# Antibody variants against an IgGFc-binding protein N-terminal domain

The target is the IgGFc-binding protein N-terminal domain-containing protein from the Bacteroidota/Chlorobiota group, possibly a single domain of it.

Target sequence: MAVVVIKIEQWGNCYHAQDAKVQNNDTVLIATEVQNQQFKIVVPNQDGFFNSSPVITGTVDSNTTLGLGNVTGSGRATKYYTIDPGCEAPPRIIRQS

Starting Fv (heavy and light chains, each numbered sequentially): VH: EVQLLESGGGLVQPGGSLRLSCAASGFTVSSYAMSWVRQAPGKGLEWVSAISESTGSTYYADSVKGRFTISRDNSKNTLYLQMNSLRAEDTAVYYCAKNVNGILYWGQGTLVTVSS VL: DIQMTQSPSSLSASVGDRVTITCRASQSNDLGLNWYQQKPGKAPKLLIYAASYLRSGVPSRFSGSGSGTDFTLTISSLQPEDFATYYCQQEDYDDRLTFGQGTKVEIK

Predicted complex (target, then binder):
């Protein structure tokens, strides 16, 4: 069990986050060091990838993090989510096993 | 601005060695998976090696396994490819690439020629 | 390891033509499929990522489609600057990558 921190960063002319590689029971947070910018986050969770609401939403800025809860389930799966404003390609959370 | 500058290519005899360098600027090399990709003259792109961002685990194409070693020096923000036991089929332009979510951002390449 | 079969290996076309390039993976995974354009003497340039997302600044005449093992790059109305070689690239686990062999698009 680990705490995985997803960092929103500037990526050329847009904002993005690197793939988050997670295991069952990991705790996942979204944060940023980007100053003077607030991000809206939407993580679809109808399939129960996290032990959380069916849709996880919130805001993130340099003073505010968003917790996604604990990763649940087993086997390989990829969860796409959105960062707004952000790059068009959705960032990913990858459960490795 | 993100930039990757490869160096260390040149002419070498079969069985010889070279070390390629890739100086990175605009980002921290240890924060991203990094890759080497090569292209033989007139041929397609071939993935060669990668080093993972967090663990530093290394991976190699079968064609180079045991002969090539990828590494990084975080104090110099530089990626390396040590190439040993070079063969004629290793002749290629070698690109350094930053890997962001499976997408490559390429340097300009450095030519390695393996010839007697 | 995933093998990528790209077709055709080359084609000749006129300005204004619709061009279609396909890639087939030997197996699917849950990772992305990306498309690059390469002109002689230059590094490859990203066009499409995650099968269908257009990189910012790439003209809208480029589009990508497909899922699973079958993927397509389409140029709806070929322009003079589009004569190049195109590669698909499948992501794999452990930061491994596989490229198609490329498709050279030449002026007729």
């Amino acid at each position: 069990m680990a705490v995985v921190v997803i960092k929103i960063e500037q990526w050329g002319n847009c904002y993005h986050a690197q793939d988050a590689k997670v295991q069952n029971n990991d705790t996942v947070l979204i944060a940023t060091e980007v100053q003077n910018q607030q991000f809206k986050i939407v993580v679809p969770n109808q399939d129960g990838f996290f032990n959380s609401s069916p849709v996880i939403t919130g805001t993130v800025d340099s003073n505010t993090t968003l917790g996604l809860g604990n990763v649940t389930g087993s086997g390989r799966a990829t969860k796409y989510y959105t960062i707004d404003p952000g790059c068009e390609a959705p960032p990913r959370i990858i459960r490795q096993s | 601005e993100v930039q990757l500058l490869e160096s260390g290519g040149g002419l070498v005899q079969p069985g010889g060695s070279l070390r390629l360098s890739c100086a990175a600027s605009g980002f921290t090399v240890s924060s991203y998976a990094m890759s080497w990709v090569r292209q033989a003259p007139g041929k397609g792109l071939e993935w060669v090696s990668a080093i993972s961002e967090s663990t530093g685990s290394t991976y190699y194409a079968d064609s180079v396994k045991g002969r090539f070693t990828i590494s990084r020096d975080n104090s110099k923000n530089t990626l390396y490819l040590q190439m040993n036991s070079l063969r004629a089929e290793d002749t290629a332009v070698y690109y350094c690439a930053k890997n962001v979510n499976g997408i490559l951002y390429w340097g300009q390449g450095t030519l390695v020629t393996v010839s007697s | 390891d995933i093998q990528m079969t790209q077709s055709p290996s080359s084609l000749s076309a006129s300005v204004g033509d619709r061009v279609t390039i396909t890639c087939r993976a030997s197996q699917s995974n849950d990772l992305g499929l990306n498309w690059y354009q390469q002109k002689p003497g230059k590094a490859p340039k990203l066009l499409i990522y995650a099968a269908s997302y257009l990189r910012s600044g790439v003209p809208s005449r480029f589009s990508g489609s497909g899922s699973g093992t079958d993927f397509t790059l389409t140029i709806s109305s070929l322009q003079p600057e589009d004569f190049a070689t195109y590669y698909c690239q499948q992501e794999d686990y452990d930061d491994r990558l596989t490229f198609g062999q490329g498709t050279k698009v030449e002026i007729k």

All structures and binding outcomes here are computed predictions, not laboratory measurements.

## 1. Heavy Gly102His and light Asp30Glu

Together, heavy Gly102His and light Asp30Glu seem to hurt predicted binding badly. In the parent sequence, Gly102 in CDR-H3 only grazes target Arg92, while Asp30 in CDR-L1 lies against target Arg76 and Thr78 and hydrogen-bonds to the latter. The variant yields no reliable pose. Histidine may crowd the site, or the longer glutamate may overshoot its partner. Both swaps are dropped.

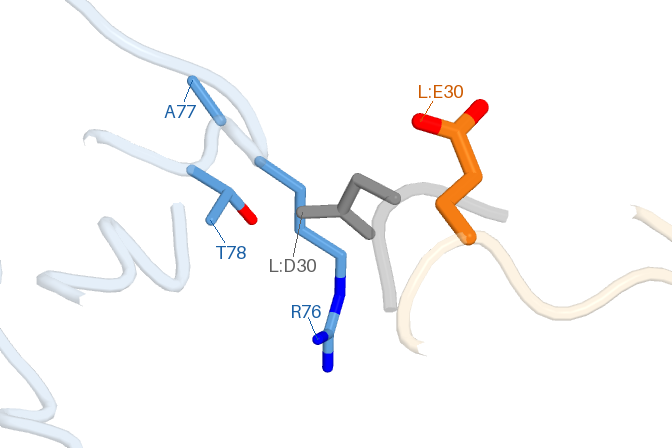
Light Asp30Glu beside target Arg76, Ala77 and Thr78, with the old side chain gray, the new one orange and target residues blue. The close-ups each come from a single predicted structure, whose polar contacts are dashed; the description keeps to bonds found in a majority of the models.

## 2. Heavy Ser31Asp and heavy Glu53Phe

Predicted affinity following heavy Ser31Asp and Glu53Phe turns out far lower. Ser31 in CDR-H1 has a backbone hydrogen bond to target Gln18, and Glu53 in CDR-H2 forms a salt bridge with target Lys21. Phenylalanine cannot supply that charge, a plausible cost, but the variant cannot be placed with confidence and the swaps are not separated. The parent sequence stays.

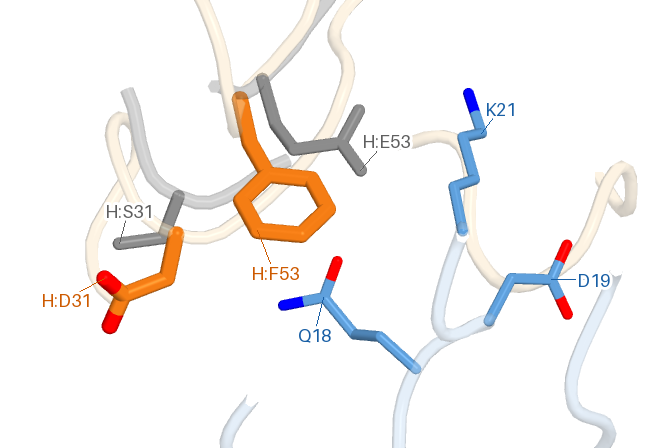
Heavy Glu53Phe and Ser31Asp with target Gln18, Asp19 and Lys21.

## 3. Light Leu31Lys and light Arg55Lys

Modelled affinity after light Leu31Lys and Arg55Lys stands above that of the parent sequence. Leu31 in CDR-L1 only brushes target Arg92 and Ile94. Lys31 rests on Ile94 and makes backbone hydrogen bonds to target Tyr80 and Arg92, despite bringing a positive charge near that arginine.

In CDR-L2, Arg55 has no lasting contact, whereas Lys55 forms a salt bridge with target Glu88. Light Tyr93 also gains contact with target Ala77 and hydrogen bonds to Thr78. Either swap could drive the gain, and both are carried forward.

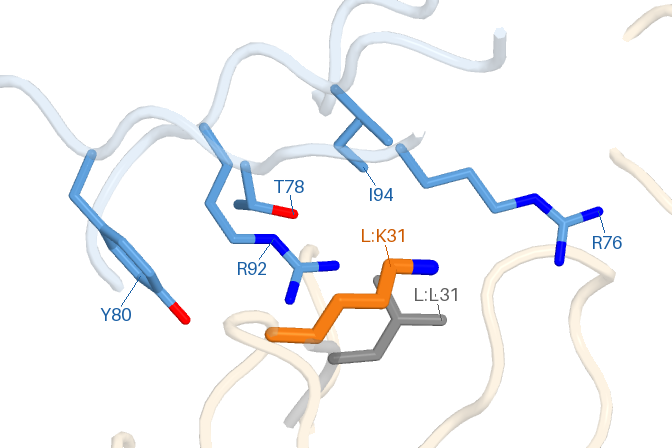
Light Leu31Lys among target Arg76, Thr78, Tyr80, Arg92 and Ile94.

## 4. Light Asp30Tyr

Light Asp30Tyr seems to do serious harm to predicted binding. Asp30 hydrogen-bonds to both the side chain and backbone of target Thr78. Tyrosine spreads across target Arg76, Ala77 and Ile94 but keeps only a bond from its own backbone to Thr78. Light Tyr93 also loses its hold on Ala77 and Thr78. The ring appears to disrupt a polar network that a short carboxylate fits, so Asp30 stays.

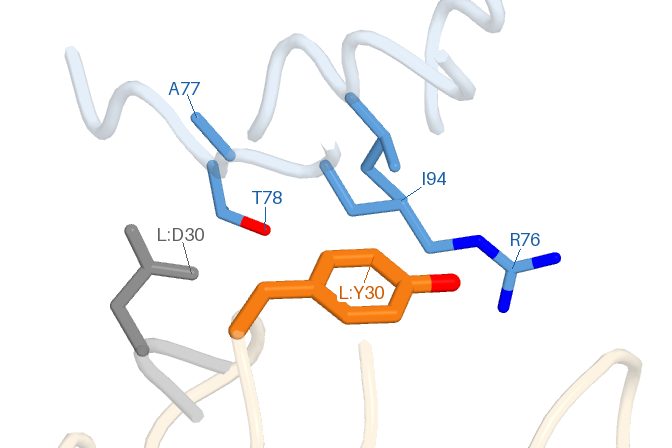
Light Asp30Tyr with target Arg76, Ala77, Thr78 and Ile94.

## 5. Light Tyr93Phe

Computed affinity following light Tyr93Phe turns out lower. Tyr93 in CDR-L3 lies on target Arg76, Ala77 and Ile94 and hydrogen-bonds to Thr78. Phenylalanine retains only the Arg76 contact. Light Asp30 picks up contact with Arg76, but light Lys31 loses its backbone bond to target Arg92. Since only a hydroxyl is removed, that group probably helps seat the ring. Tyr93 is retained.

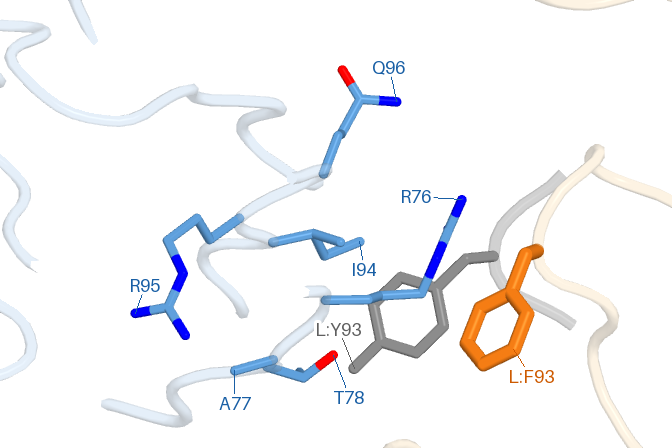
Light Tyr93Phe near target Arg76, Ala77, Thr78 and Ile94.

## 6. Heavy Tyr32Trp

Predicted affinity after heavy Tyr32Trp falls below that of the parent sequence. Tyr32 in CDR-H1 rests against target Gln18. The larger indole sits on target Trp11 and His16 instead, and heavy Asn101 gains a hydrogen bond to His16. These new contacts apparently do not make up for leaving Gln18, and the swap is set aside.

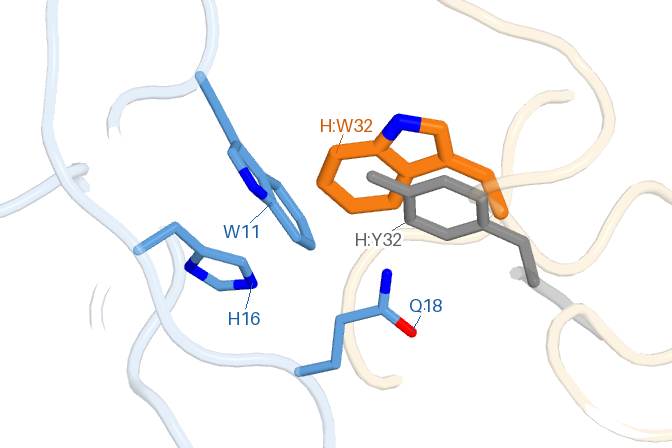
Heavy Tyr32Trp with target Trp11, His16 and Gln18.

## 7. Heavy Ile103Tyr and heavy Tyr105Phe

Heavy Ile103Tyr with Tyr105Phe seems to matter little for predicted binding. These CDR-H3 positions give up their contacts, Ile103 with target Ala89 and Tyr105 with target Trp11, and neither replacement finds a stable partner. Light Tyr53 gains contact with target Pro90, while light Asp30 loses its bond to the target Thr78 side chain. The lost contacts may be minor, or the changes may offset one another. Neither swap is kept.

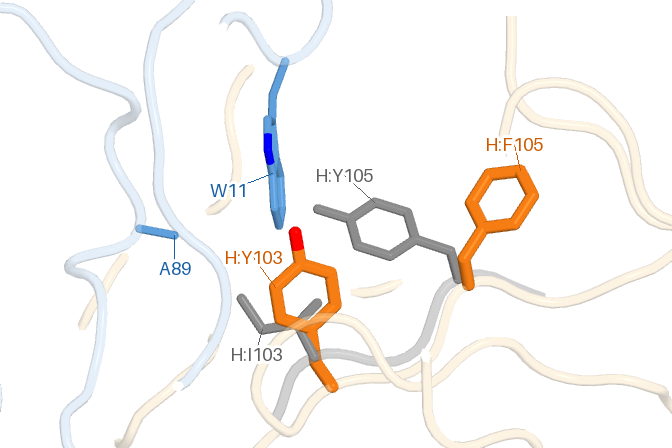
Heavy Ile103Tyr and Tyr105Phe with target Trp11 and Ala89.

## 8. Heavy Ser31Asp and heavy Asn99Lys

Modelled affinity following heavy Ser31Asp and Asn99Lys turns out higher. Ser31 now only skims target Gln18, and Asp31 restores a backbone hydrogen bond to it. Position 99 in CDR-H3 has no persistent target contact with either residue, so any effect there is presumably indirect. Heavy Tyr32 gains contact with target Trp11, while light Tyr93 loses its bond to the target Thr78 backbone.

Both swaps enter the parent sequence, though neither can be credited alone. Asp31 is evidently tolerable here, which points suspicion at Glu53Phe in variant 2.

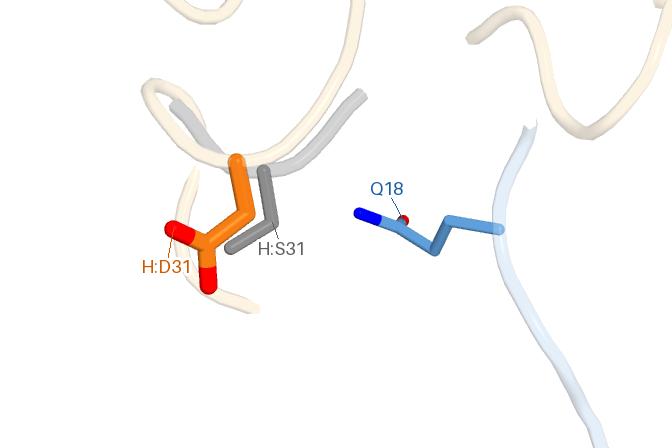
Heavy Ser31Asp beside target Gln18.

## 9. Heavy Gly102Phe and light Asp30Pro

Computed affinity after heavy Gly102Phe and light Asp30Pro stands far below that of the parent sequence. Where glycine hardly reaches target Asp19 and Arg92, phenylalanine presses against target Tyr80, Ala89, Pro90 and Arg92. Proline keeps only a backbone bond to target Thr78, without the carboxylate of Asp30.

The salt bridge from heavy Glu53 to target Lys21 disappears, as does the bond from light Tyr93 to Thr78. The added packing may come at the price of polar contacts across the interface. Both swaps are discarded.

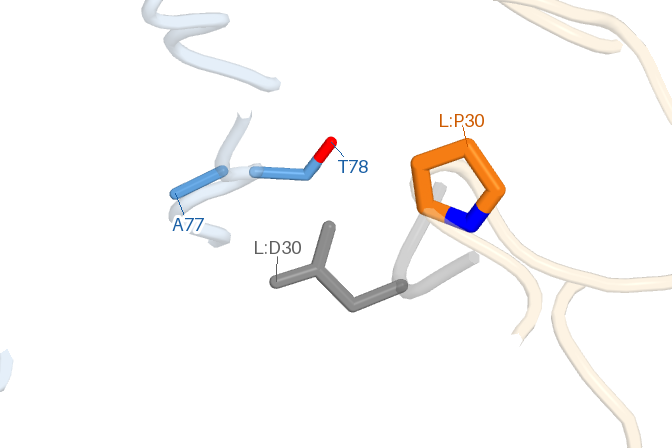
Light Asp30Pro with target Ala77 and Thr78.

## 10. Light Glu91Met

Light Glu91Met seems to weaken predicted binding severely. Glu91 in CDR-L3 forms a salt bridge with target Arg92, and methionine can only lie against that arginine. Light Lys31 is no longer close to Arg92, and light Tyr93 loses contact with target Ala77 and its bond to Thr78. The charge pair probably positions this whole region, which a neutral side chain of similar length cannot do. Glu91 stays.

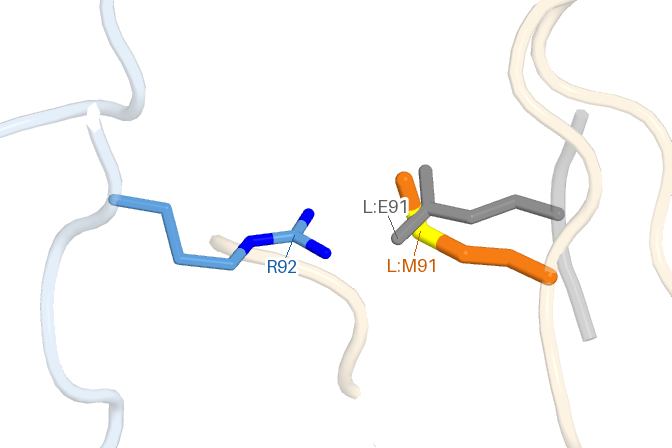
Light Glu91Met beside target Arg92.

## 11. Light Ser56Ile

Predicted affinity following light Ser56Ile turns out essentially unchanged. This CDR-L2 position hydrogen-bonds to target Glu88 through its backbone, so the bond survives the swap. Isoleucine adds some packing on Glu88, and light Tyr93 regains its bond to the target Thr78 backbone, with no clear benefit. The parent sequence keeps serine.

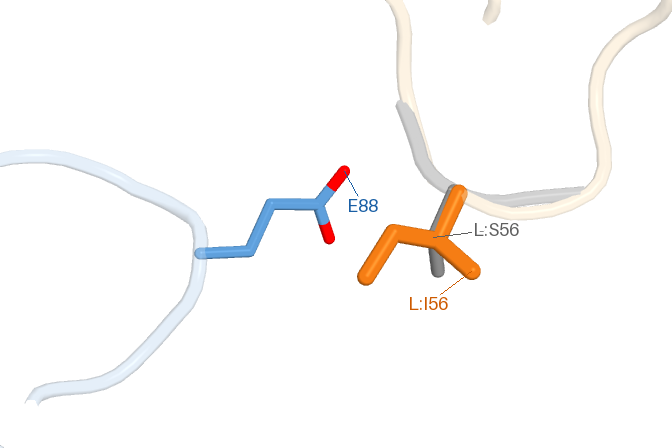
Light Ser56Ile beside target Glu88.

## 12. Light Asp95Lys

Modelled affinity after light Asp95Lys drops far below that of the parent sequence. Asp95 in CDR-L3 forms a salt bridge with target Lys21, and the variant has no dependable pose. Reversing the charge would turn attraction into repulsion, the likely cause of the loss. Asp95 is retained.

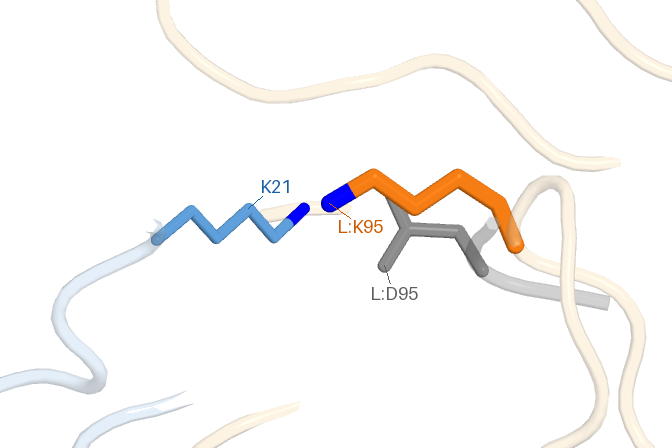
Light Asp95Lys near target Lys21, with the variant laid onto the earlier design's pose.

## 13. Heavy Asn101Arg and heavy Gly102Phe

Heavy Asn101Arg with Gly102Phe seems to hurt predicted binding greatly. Asn101 in CDR-H3 nestles against target Gln18 and Asp19 and hydrogen-bonds to the backbone of Ala17 and Asp19 in that loop. Gly102 makes only glancing contact with target Asp19 and Arg92. No trustworthy pose emerges, perhaps because two bulky neighbours cannot fit where two small ones do. Neither swap is kept.

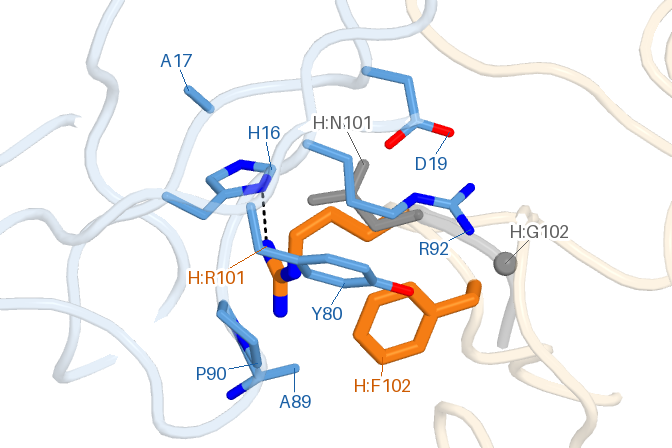
Heavy Asn101Arg and Gly102Phe among target His16, Ala17, Asp19, Tyr80, Pro90 and Arg92.

## 14. Light Tyr49Arg

Computed affinity following light Tyr49Arg turns out about the same. This framework tyrosine covers target Glu88, Ala89 and Pro90 and hydrogen-bonds to the Glu88 backbone. Arginine keeps only the Ala89 contact, and heavy Tyr32 comes away from target Trp11. The contacts do not explain why so little changes. Tyr49 stays.

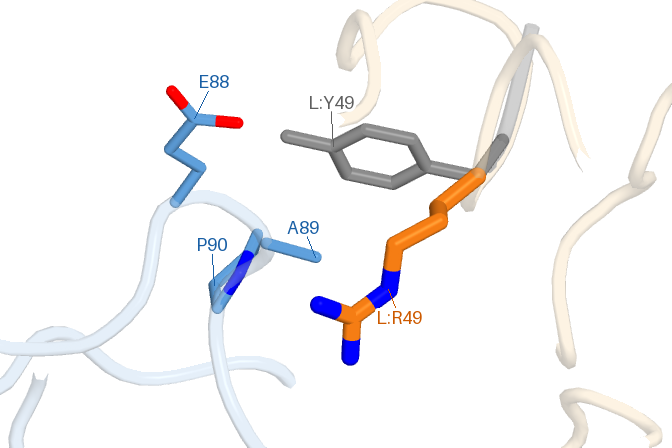
Light Tyr49Arg with target Glu88, Ala89 and Pro90.

## 15. Light Tyr53Arg

Predicted affinity after light Tyr53Arg stands above that of the parent sequence. Tyr53 in CDR-L2 rests on target Pro90, whereas arginine only brushes Pro90 and target Tyr80. The gains appear in CDR-H3: heavy Asn101 now meets Pro90 and hydrogen-bonds to its backbone, and heavy Ile103 contacts target Ala89, which light Tyr49 releases. Removing the ring may let this target loop settle toward the heavy chain. The swap is carried forward.

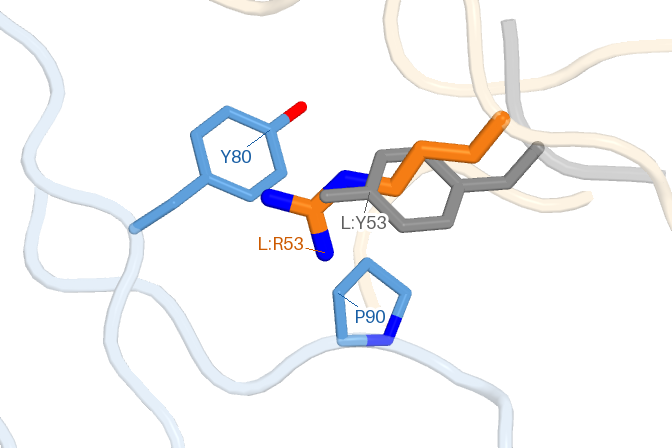
Light Tyr53Arg near target Tyr80 and Pro90.

## 16. Light Leu54Ser and light Ser56Gln

Light Leu54Ser with Ser56Gln seems to make little difference to predicted binding. Position 54 in CDR-L2 only grazes target Glu88 with either residue. Gln56 loses the side-chain hydrogen bond that Ser56 now makes to Glu88 but preserves the backbone one. As with isoleucine, the side chain at 56 appears to be secondary. The parent sequence is unchanged.

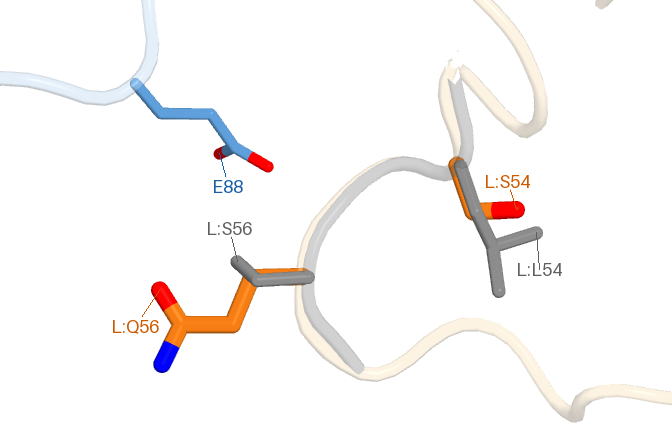
Light Ser56Gln and Leu54Ser beside target Glu88.

## 17. Heavy Asn101Arg and light Tyr49Asn

Modelled affinity following heavy Asn101Arg and light Tyr49Asn turns out much lower. Arg101 reaches target His16, Pro91 and the Ala89 backbone, but gives up the bonds from Asn101 to the backbone of target Ala17, Asp19 and Pro90. Asn49 scarcely meets target Ala89 and Pro90 and lacks the tyrosine's bond to Glu88.

Light Lys55 also loses its salt bridge to Glu88, and light Lys31 its backbone bond to target Arg92. New contacts from heavy Lys98 to target Trp11 and light Arg53 to Pro90 do not appear to compensate. Arg101 is suspect after variant 13, but it is never tested alone. Both swaps are dropped.

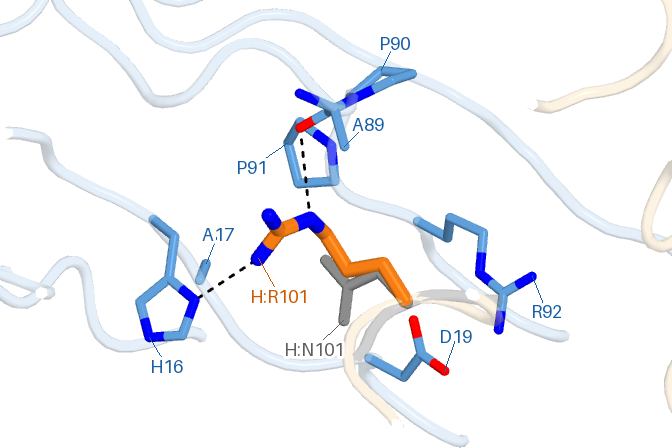
Heavy Asn101Arg among target His16, Ala17, Asp19, Ala89, Pro90 and Pro91.

## The final design

Variant 15 is the best overall, with a confidently modelled interface and predicted binding far better than the start. It carries heavy Ser31Asp and Asn99Lys, and light Leu31Lys, Tyr53Arg and Arg55Lys.

Final sequence: VH: EVQLLESGGGLVQPGGSLRLSCAASGFTVSDYAMSWVRQAPGKGLEWVSAISESTGSTYYADSVKGRFTISRDNSKNTLYLQMNSLRAEDTAVYYCAKKVNGILYWGQGTLVTVSS VL: DIQMTQSPSSLSASVGDRVTITCRASQSNDKGLNWYQQKPGKAPKLLIYAASRLKSGVPSRFSGSGSGTDFTLTISSLQPEDFATYYCQQEDYDDRLTFGQGTKVEIK

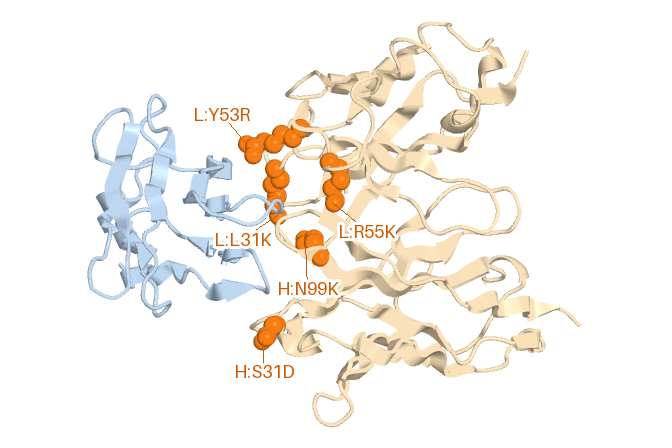
The whole final complex, with the target pale blue, the binder pale orange and side chains that differ from the start as orange spheres.

## What this target wants from a binder

The predictions favor acidic partners for two basic residues on the target's strands: light Glu91 for Arg92 and light Asp95 for Lys21. Around target Thr78 they favor the short carboxylate of light Asp30 and the hydroxyl-bearing ring of light Tyr93.

At the target loops, they favor a compact amide at heavy 101, bonding to the backbone of Ala17, Asp19 and Pro90, with glycine next to it. Heavy Tyr32 suits target Trp11 and Gln18 better than tryptophan does. Lysines at light 31 and 55, supported only as a pair, engage target Ile94 and Glu88 respectively. Heavy Asp31 and Lys99 are likewise supported only together. Arginine is preferred to tyrosine at light 53, while light 56 tolerates varied side chains.

The predictions argue against removing or reversing the charges at light 91 and 95, and against a ring at light 30. They also caution against bulk at heavy 101 and 102 or losing heavy Glu53, although those swaps come only in combinations. Against this target, added packing is not expected to repay the loss of a well-placed salt bridge or hydrogen-bond network.